User: The target is the head-tail adaptor protein: MTKAINPSRMRFRIEFGKEKATDQFNPNTGKPIKGFVPEFERWAGQWSLTQTQQITLAGAGITKAVVFFIRHDSNITDEYEIRKDGDIFTIHSIAYDDGLTADGFDLITCQKVVKHS

The starting binder is a nanobody, numbered sequentially along its chain: QLQLVESGGGLVQPGGSLRLSCAASGFTILLYPMAWVRQPHGKGLEYIAQIKPLSDETYYSDSVKGRFTISRDNAKNTLYLQMNSLKPEDTAMYYCAKSRVLRGFEIDYKGQGTQVTVSS

Backbone model:
Amino acid sequence: MTKAINPSRMRFRIEFGKEKATDQFNPNTGKPIKGFVPEFERWAGQWSLTQTQQITLAGAGITKAVVFFIRHDSNITDEYEIRKDGDIFTIHSIAYDDGLTADGFDLITCQKVVKHS
Amino acid sequence: QLQLVESGGGLVQPGGSLRLSCAASGFTILLYPMAWVRQPHGKGLEYIAQIKPLSDETYYSDSVKGRFTISRDNAKNTLYLQMNSLKPEDTAMYYCAKSRVLRGFEIDYKGQGTQVTVSS
């Protein structure tokens, strides 16, 4: 767990959005299909959790936790879901940077959605 | 609901040691910056030690550096402050605090405190 946050490690984009009725319809029922509707994207990196940290988080009910880091953005809240490479994640918590330096970042602790409901 | 409960304070002679504990419930301390702050009677809060989320990185004020050690036990969800070489000027109410922000420190929650008194 000794990896430092380095901006060059923000190598992929993650989408922030919400589960909403989409503008697509089920042809058999005529009802809107619900799904992830993206609102914006941010460059991100993944913080590598140690096995011990994974066990601690699992004991607290956060199984298979994933932590993303992004440039500080106080407008991003836990009301959003995240999509990365087709996978949906719920946000458990965000530890925000204070916003006083240009190299600030936020840590977003997430859990992968195992199935849609 | 969030709760922080400090313990381990007391009366100690100069040069002595105490270990403060802070039991946390309602959140996982591994995921947030945690700190010890103290308030001498009639004075403002002093941030004395901080530990960062998801790491062992710590910060100490110059007044306690080398004498105090902050740590956490993630399995017990408990924060500690080991205080050695205590001085009369360490006399204060000691609080455990959870930050709202990752860097810097904005107290989100603070416990009830535990009194530490250092006198002959």
């Amino acid at each position: 767990m000794t990896k430092a946050i380095n901006p060059s490690r923000m190598r992929f984009r993650i989408e922030f959005g919400k589960e909403k009725a989409t503008d697509q319809f089920n042809p058999n029922t005529g009802k809107p299909i619900k799904g992830f509707v993206p609102e914006f994207e941010r460059w991100a990196g993944q913080w590598s959790l140690t096995q011990t940290q994974q066990i601690t988080l699992a004991g607290a009910g956060i199984t298979k936790a994933v932590v993303f880091f992004i440039r500080h953005d106080s407008n991003i809240t836990d009301e959003y879901e995240i999509r990365k490479d087709g996978d949906i994640f719920t946000i458990h918590s965000i530890a925000y940077d204070d916003g006083l330096t240009a190299d600030g970042f936020d840590l977003i602790t997430c859990q992968k959605v195992v199935k849609h409901s | 609901q969030l709760q922080l409960v400090e313990s381990g304070g007391g009366l100690v002679q100069p040069g002595g040691s105490l270990r403060l504990s802070c039991a946390a419930s309602g959140f996982t301390i591994l995921l947030y910056p945690m700190a010890w702050v103290r308030q001498p009677h009639g004075k403002g809060l002093e941030y004395i030690a901080q530990i960062k989320p998801l790491s062992d990185e710590t910060y100490y004020s110059d007044s306690v550096k080398g004498r105090f050690t902050i740590s956490r036990d993630n399995a017990k969800n408990t924060l500690y402050l080991q205080m050695n070489s205590l001085k009369p000027e360490d006399t204060a109410m000691y609080y455990c605090a959870k930050s709202r922000v990752l860097r810097g420190f904005e107290i989100d929650y603070k416990g009830q405190g535990t009194q530490v008194t250092v006198s002959s």

Advisor: All structures and binding outcomes here are computed predictions, not experimental measurements.

User: Would V101H be predicted to be an affinity-maturing change?

Advisor: Binder Val101, in CDR3, rests against target Asp98. The change matures predicted affinity, so this variant becomes the current lead. His101 keeps that contact, adds a hydrogen bond to Asp98 and reaches target Tyr96, while neighboring contacts shift. A flat ring may suit the tyrosine better than a short, branched side chain.

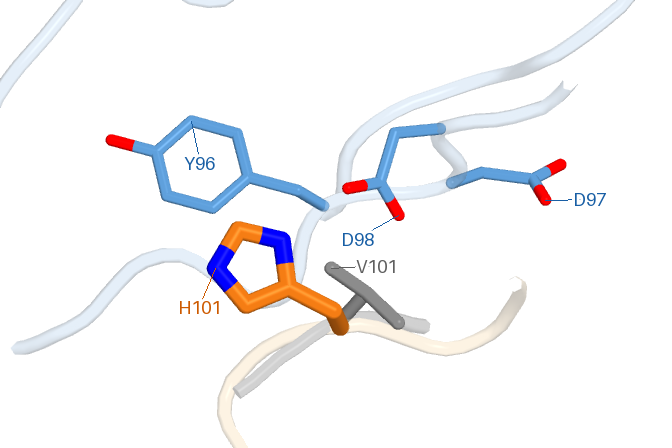
V101H near target Tyr96, Asp97 and Asp98, with the old side chain gray, the new one orange and target residues blue. Here and below, any dashes link polar atoms that lie close in one sampled model; the text goes by what most predictions agree on, which may be fewer bonds.

User: Can you tell me whether E57W improves predicted affinity?

Advisor: Binder Glu57, in CDR2, has no consistent contact with the target. Predicted affinity drops with the change. Tryptophan finds no steady partner either, so the contacts don't explain the loss.

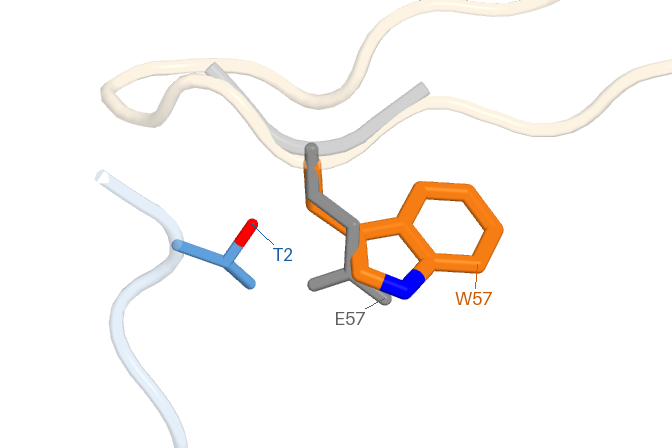
E57W near target Thr2.

User: Is a variant with T28W and H101N worth synthesizing, judging by predicted binding?

Advisor: Binder Thr28, in CDR1, touches target Ala60, while binder His101 engages target Tyr96 and Asp98. The variant is predicted to bind far worse than the current lead. No reliable pose emerges, and this round cannot separate the two changes.

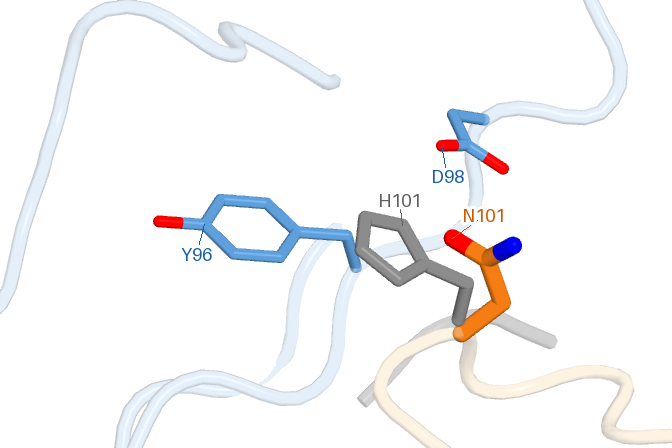
H101N beside target Tyr96 and Asp98.

User: Would P53F be expected to mature affinity?

Advisor: Binder Pro53, in CDR2, only grazes target Ala95 and Leu107. The change erodes predicted affinity. Phe53 packs against target Trp47 and Leu107, but binder Arg100 and His101 lose contacts with target Tyr96, including a backbone hydrogen bond. The bulky ring may nudge CDR3 off that strand.

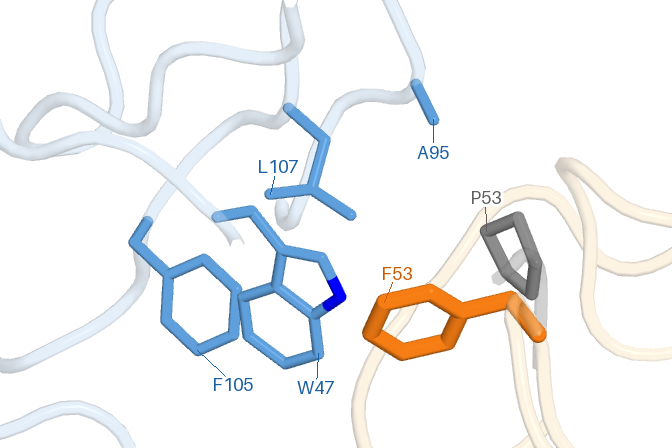
P53F among target Trp47, Ala95, Phe105 and Leu107.

User: Does L31D improve computed affinity for the target?

Advisor: Binder Leu31, in CDR1, lies against target Leu57 on a helix and Thr109 on a strand. Predicted affinity drops sharply. The variant cannot be placed with confidence, possibly because burying a charge beside a hydrophobic residue is costly.

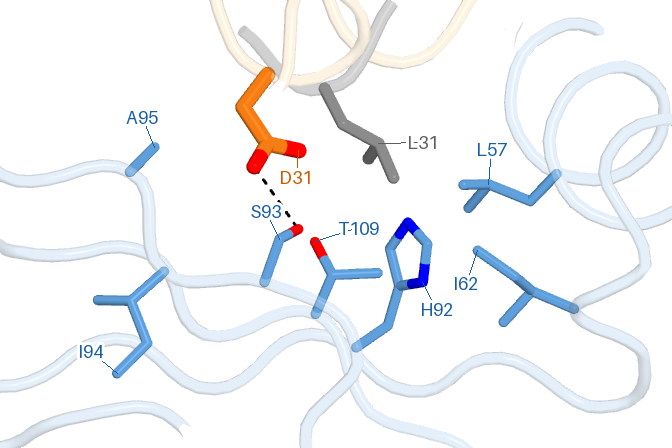
L31D near target Leu57, Ile62, Ser93 and Thr109.

User: If I want tighter predicted binding, are P33W and F105R worth making together?

Advisor: Binder Pro33, in CDR1, brushes target Ala95, and binder Phe105, in CDR3, makes no lasting contact with the target. The pair is likely worth making: predicted binding improves, and both changes join the current lead. Trp33 hydrogen-bonds to the backbone of target Tyr96, while Arg105 finds no stable partner. The new bond may help offset losses, including binder Arg103's salt bridge to target Asp97, but neither change is tested alone.

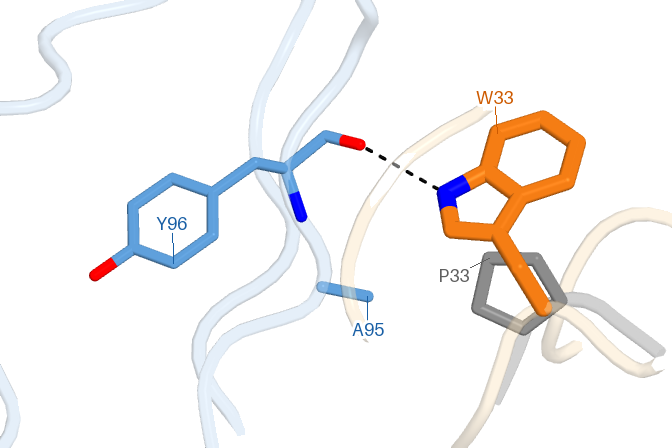
P33W beside target Ala95 and Tyr96.

User: Is L54H predicted to be an affinity-maturing change?

Advisor: Binder Leu54, in CDR2, nestles against target Trp47, Val67 and Leu107, with a backbone hydrogen bond to Gln53. Histidine erodes predicted affinity. It keeps those contacts, reaches target Leu49 and adds hydrogen bonds to Trp47 and Thr109. These probably fail to repay the cost of putting a polar ring in a hydrophobic patch.

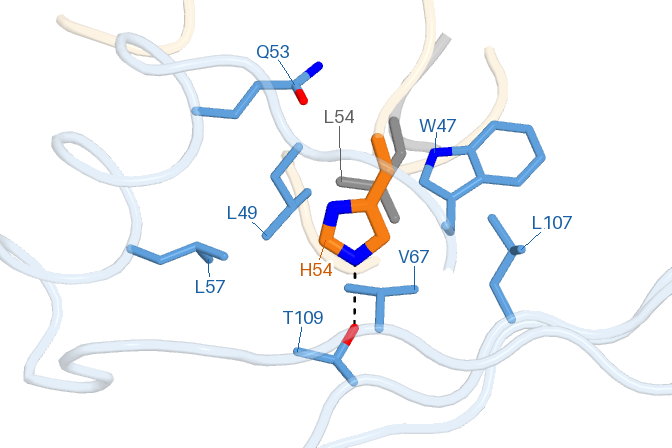
L54H among target Trp47, Leu49, Val67, Leu107 and Thr109.

User: Could you tell me whether T28F improves modelled affinity?

Advisor: Binder Thr28 meets Ala60 on a target helix. Predicted affinity falls steeply. Phe28 still touches just Ala60, so the contacts offer no clear explanation, though the site may accommodate a large ring poorly.

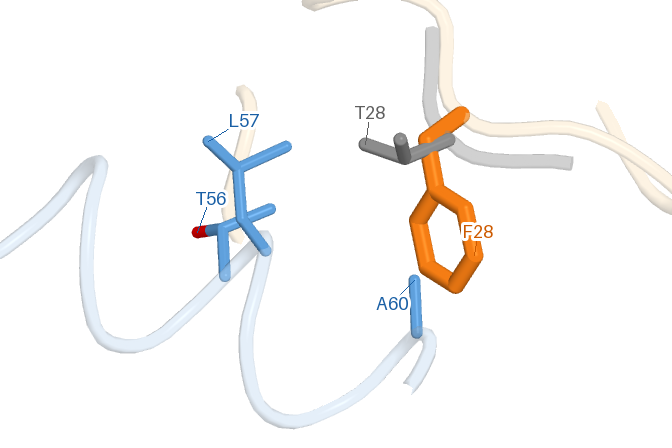
T28F beside target Thr56, Leu57 and Ala60.

User: Is R100W worth synthesizing if my goal is a design predicted to bind more tightly?

Advisor: Binder Arg100, in CDR3, leans on target Tyr96 and pairs with it through a backbone hydrogen bond. The variant is expected to bind worse. Trp100 preserves both interactions, and binder Leu102 gains a contact with target Leu100, which leaves the decline unexplained.

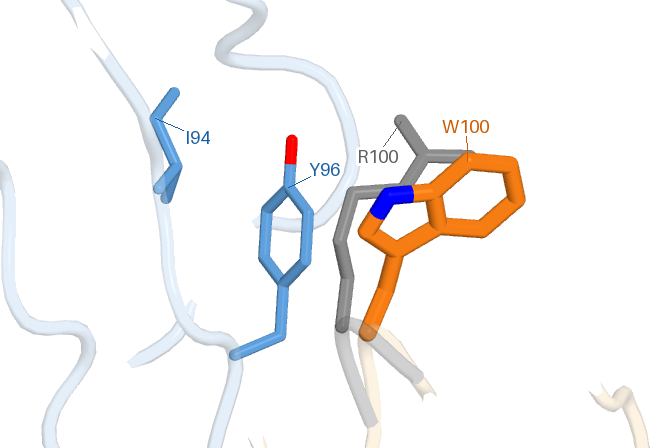
R100W near target Ile94 and Tyr96.

User: Would L31N mature computed affinity?

Advisor: Binder Leu31 sits against target Leu57 and Thr109. The change severely erodes predicted affinity. Asn31 still touches Leu57 and hydrogen-bonds to target Ser93 and Thr109. Despite its similar size, a polar side chain seems a poor substitute for leucine's nonpolar packing.

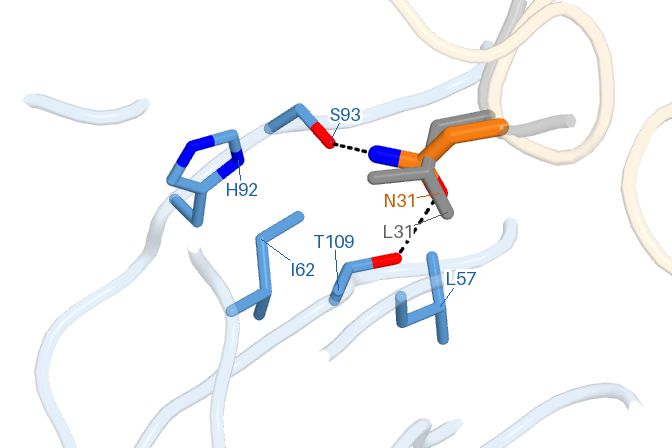
L31N among target Leu57, Ser93 and Thr109.

User: Does L31W improve this binder's predicted affinity?

Advisor: This replaces the same binder leucine next to target Leu57 and Thr109. Predicted affinity drops far below that of the current lead, and no dependable pose appears. Together with aspartate and asparagine, this suggests the site needs both hydrophobic character and moderate size.

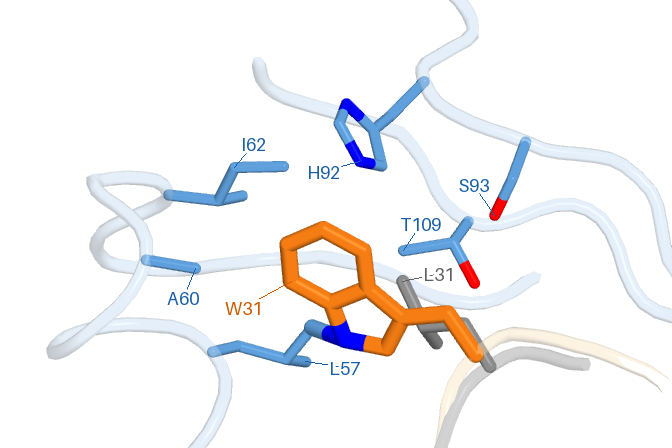
L31W near target Leu57, Ala60, Ile62 and Thr109.

User: Is T28Y worth making for stronger predicted binding?

Advisor: Binder Thr28 rests on target Ala60. The variant is predicted to bind much worse. Tyr28 retains that contact and adds none. As with phenylalanine, bulk is a plausible cause, but the contacts don't establish it.

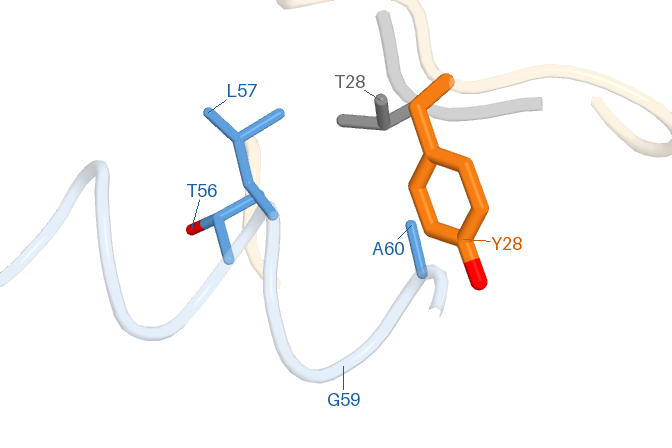
T28Y beside target Thr56, Leu57, Gly59 and Ala60.

User: Would H101W be expected to mature affinity?

Advisor: In the current lead, binder His101 touches only target Tyr96. Tryptophan matures predicted affinity and is carried forward. It stays against Tyr96 and extends to target loop residues His72 and Ser74, so its broader aromatic face probably covers this surface more fully.

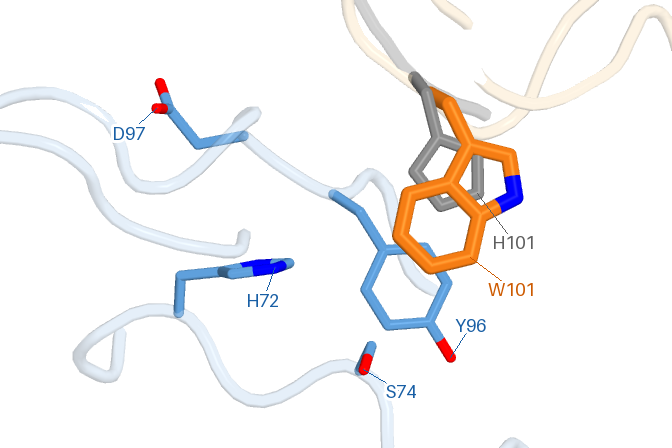
H101W among target His72, Ser74, Tyr96 and Asp97.

User: Can you say whether W101L improves modelled affinity?

Advisor: Binder Trp101 spans target His72, Ser74 and Tyr96. Predicted affinity drops sharply with leucine. Leu101 contacts target Tyr96 and Asp98 but loses His72 and Ser74. Hydrophobicity alone appears insufficient here, with ring shape and reach likely mattering.

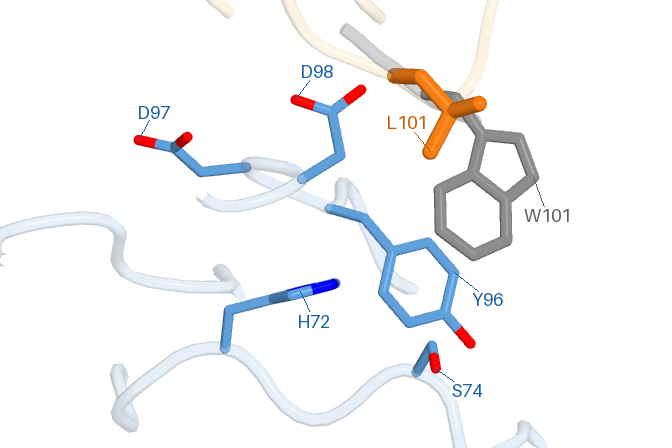
W101L near target His72, Ser74, Tyr96 and Asp98.

User: Going by predicted binding, would R103S be worth synthesizing?

Advisor: Binder Arg103, in CDR3, now forms a salt bridge with target Asp98. The variant is likely worth it, as predicted binding improves, and it becomes the current lead. Ser103 hydrogen-bonds to Asp98 through both side chain and backbone, and binder Leu102 adds a backbone bond to the same residue. The small serine may let CDR3 settle closely around this acidic loop.

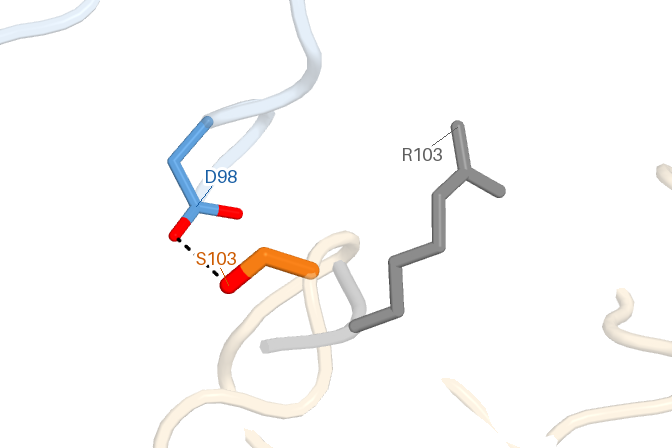
R103S beside target Asp98.

User: Would L54F with D56S mature computed affinity?

Advisor: Binder Leu54 contacts target Trp47, Val67 and Leu107, its backbone now bonding to Trp47, while binder Asp56 skims target Thr2. The pair erodes predicted affinity. Phe54 adds target Leu49 and switches the backbone bond to Gln53, and Ser56 bonds to the backbone of target Met1. The rigid ring may fit less well, but either change could be responsible.

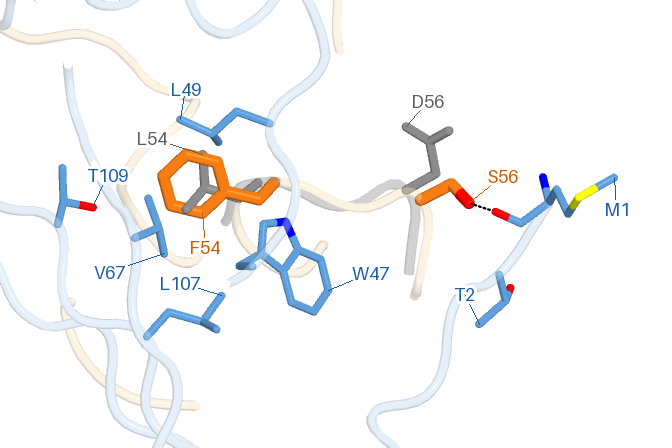
L54F and D56S near target Met1, Thr2, Trp47, Leu49, Val67 and Leu107.

User: Do W33P and W101I together improve predicted affinity?

Advisor: Binder Trp33 bonds to target Tyr96's backbone and touches Asp97, while binder Trp101 now covers target Ser74, Tyr96 and Asp98. Predicted affinity falls steeply. Pro33 loses both interactions and hardly reaches target Ala95, Ile101 loses Ser74, and packing shifts elsewhere. Proline cannot donate a hydrogen bond and isoleucine has less reach, so both may contribute.

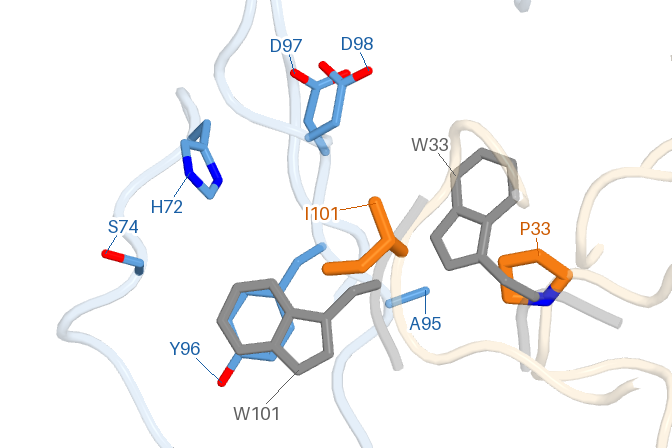
W101I and W33P near target Ser74, Ala95, Tyr96, Asp97 and Asp98.

User: Is L54R worth making if I want tighter predicted binding?

Advisor: Binder Leu54 occupies the patch formed by target Trp47, Val67 and Leu107. The variant is predicted to bind far worse and has no trustworthy pose. A long, charged side chain probably suits this nonpolar surface poorly.

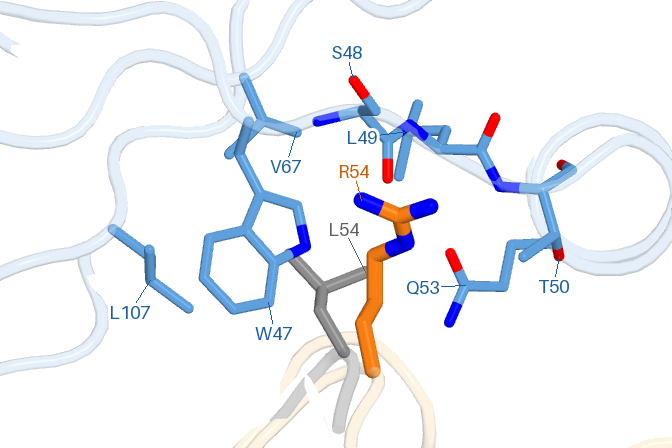
L54R laid onto the earlier design's pose, near target Trp47, Leu49, Val67 and Leu107.

User: Which design is best overall, and what does this target want?

Advisor: The best design carries P33W, V101W, R103S and F105R relative to the start. It is predicted to bind far better, with a confidently modelled interface.

Its sequence is: QLQLVESGGGLVQPGGSLRLSCAASGFTILLYWMAWVRQPHGKGLEYIAQIKPLSDETYYSDSVKGRFTISRDNAKNTLYLQMNSLKPEDTAMYYCAKSRWLSGREIDYKGQGTQVTVSS

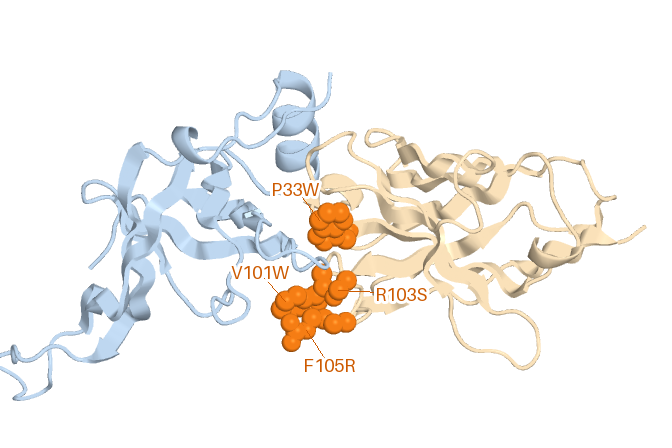
The final complex, with the target pale blue, the binder pale orange and side chains that differ from the start as orange spheres.

The predictions favor medium-sized hydrophobic side chains at two sites: binder Leu31 against target Leu57 and Thr109, and binder Leu54 against target Trp47, Val67 and Leu107. Variants with polar, charged or bulkier replacements fare worse, even when they add hydrogen bonds.

Around target Tyr96, they favor backbone pairing from binder Arg100 and Leu102, plus a broad aromatic ring at binder position 101 that reaches target Ser74. At binder position 103, a small hydrogen-bonding serine suits target Asp98 better than arginine does. Binder Trp33 and Arg105 are supported only as a pair, with the tryptophan making the direct contact.

The predictions also favor keeping the binder's small Thr28 and Pro53, and avoiding aromatic rings there or tryptophan at binder positions 57 and 100.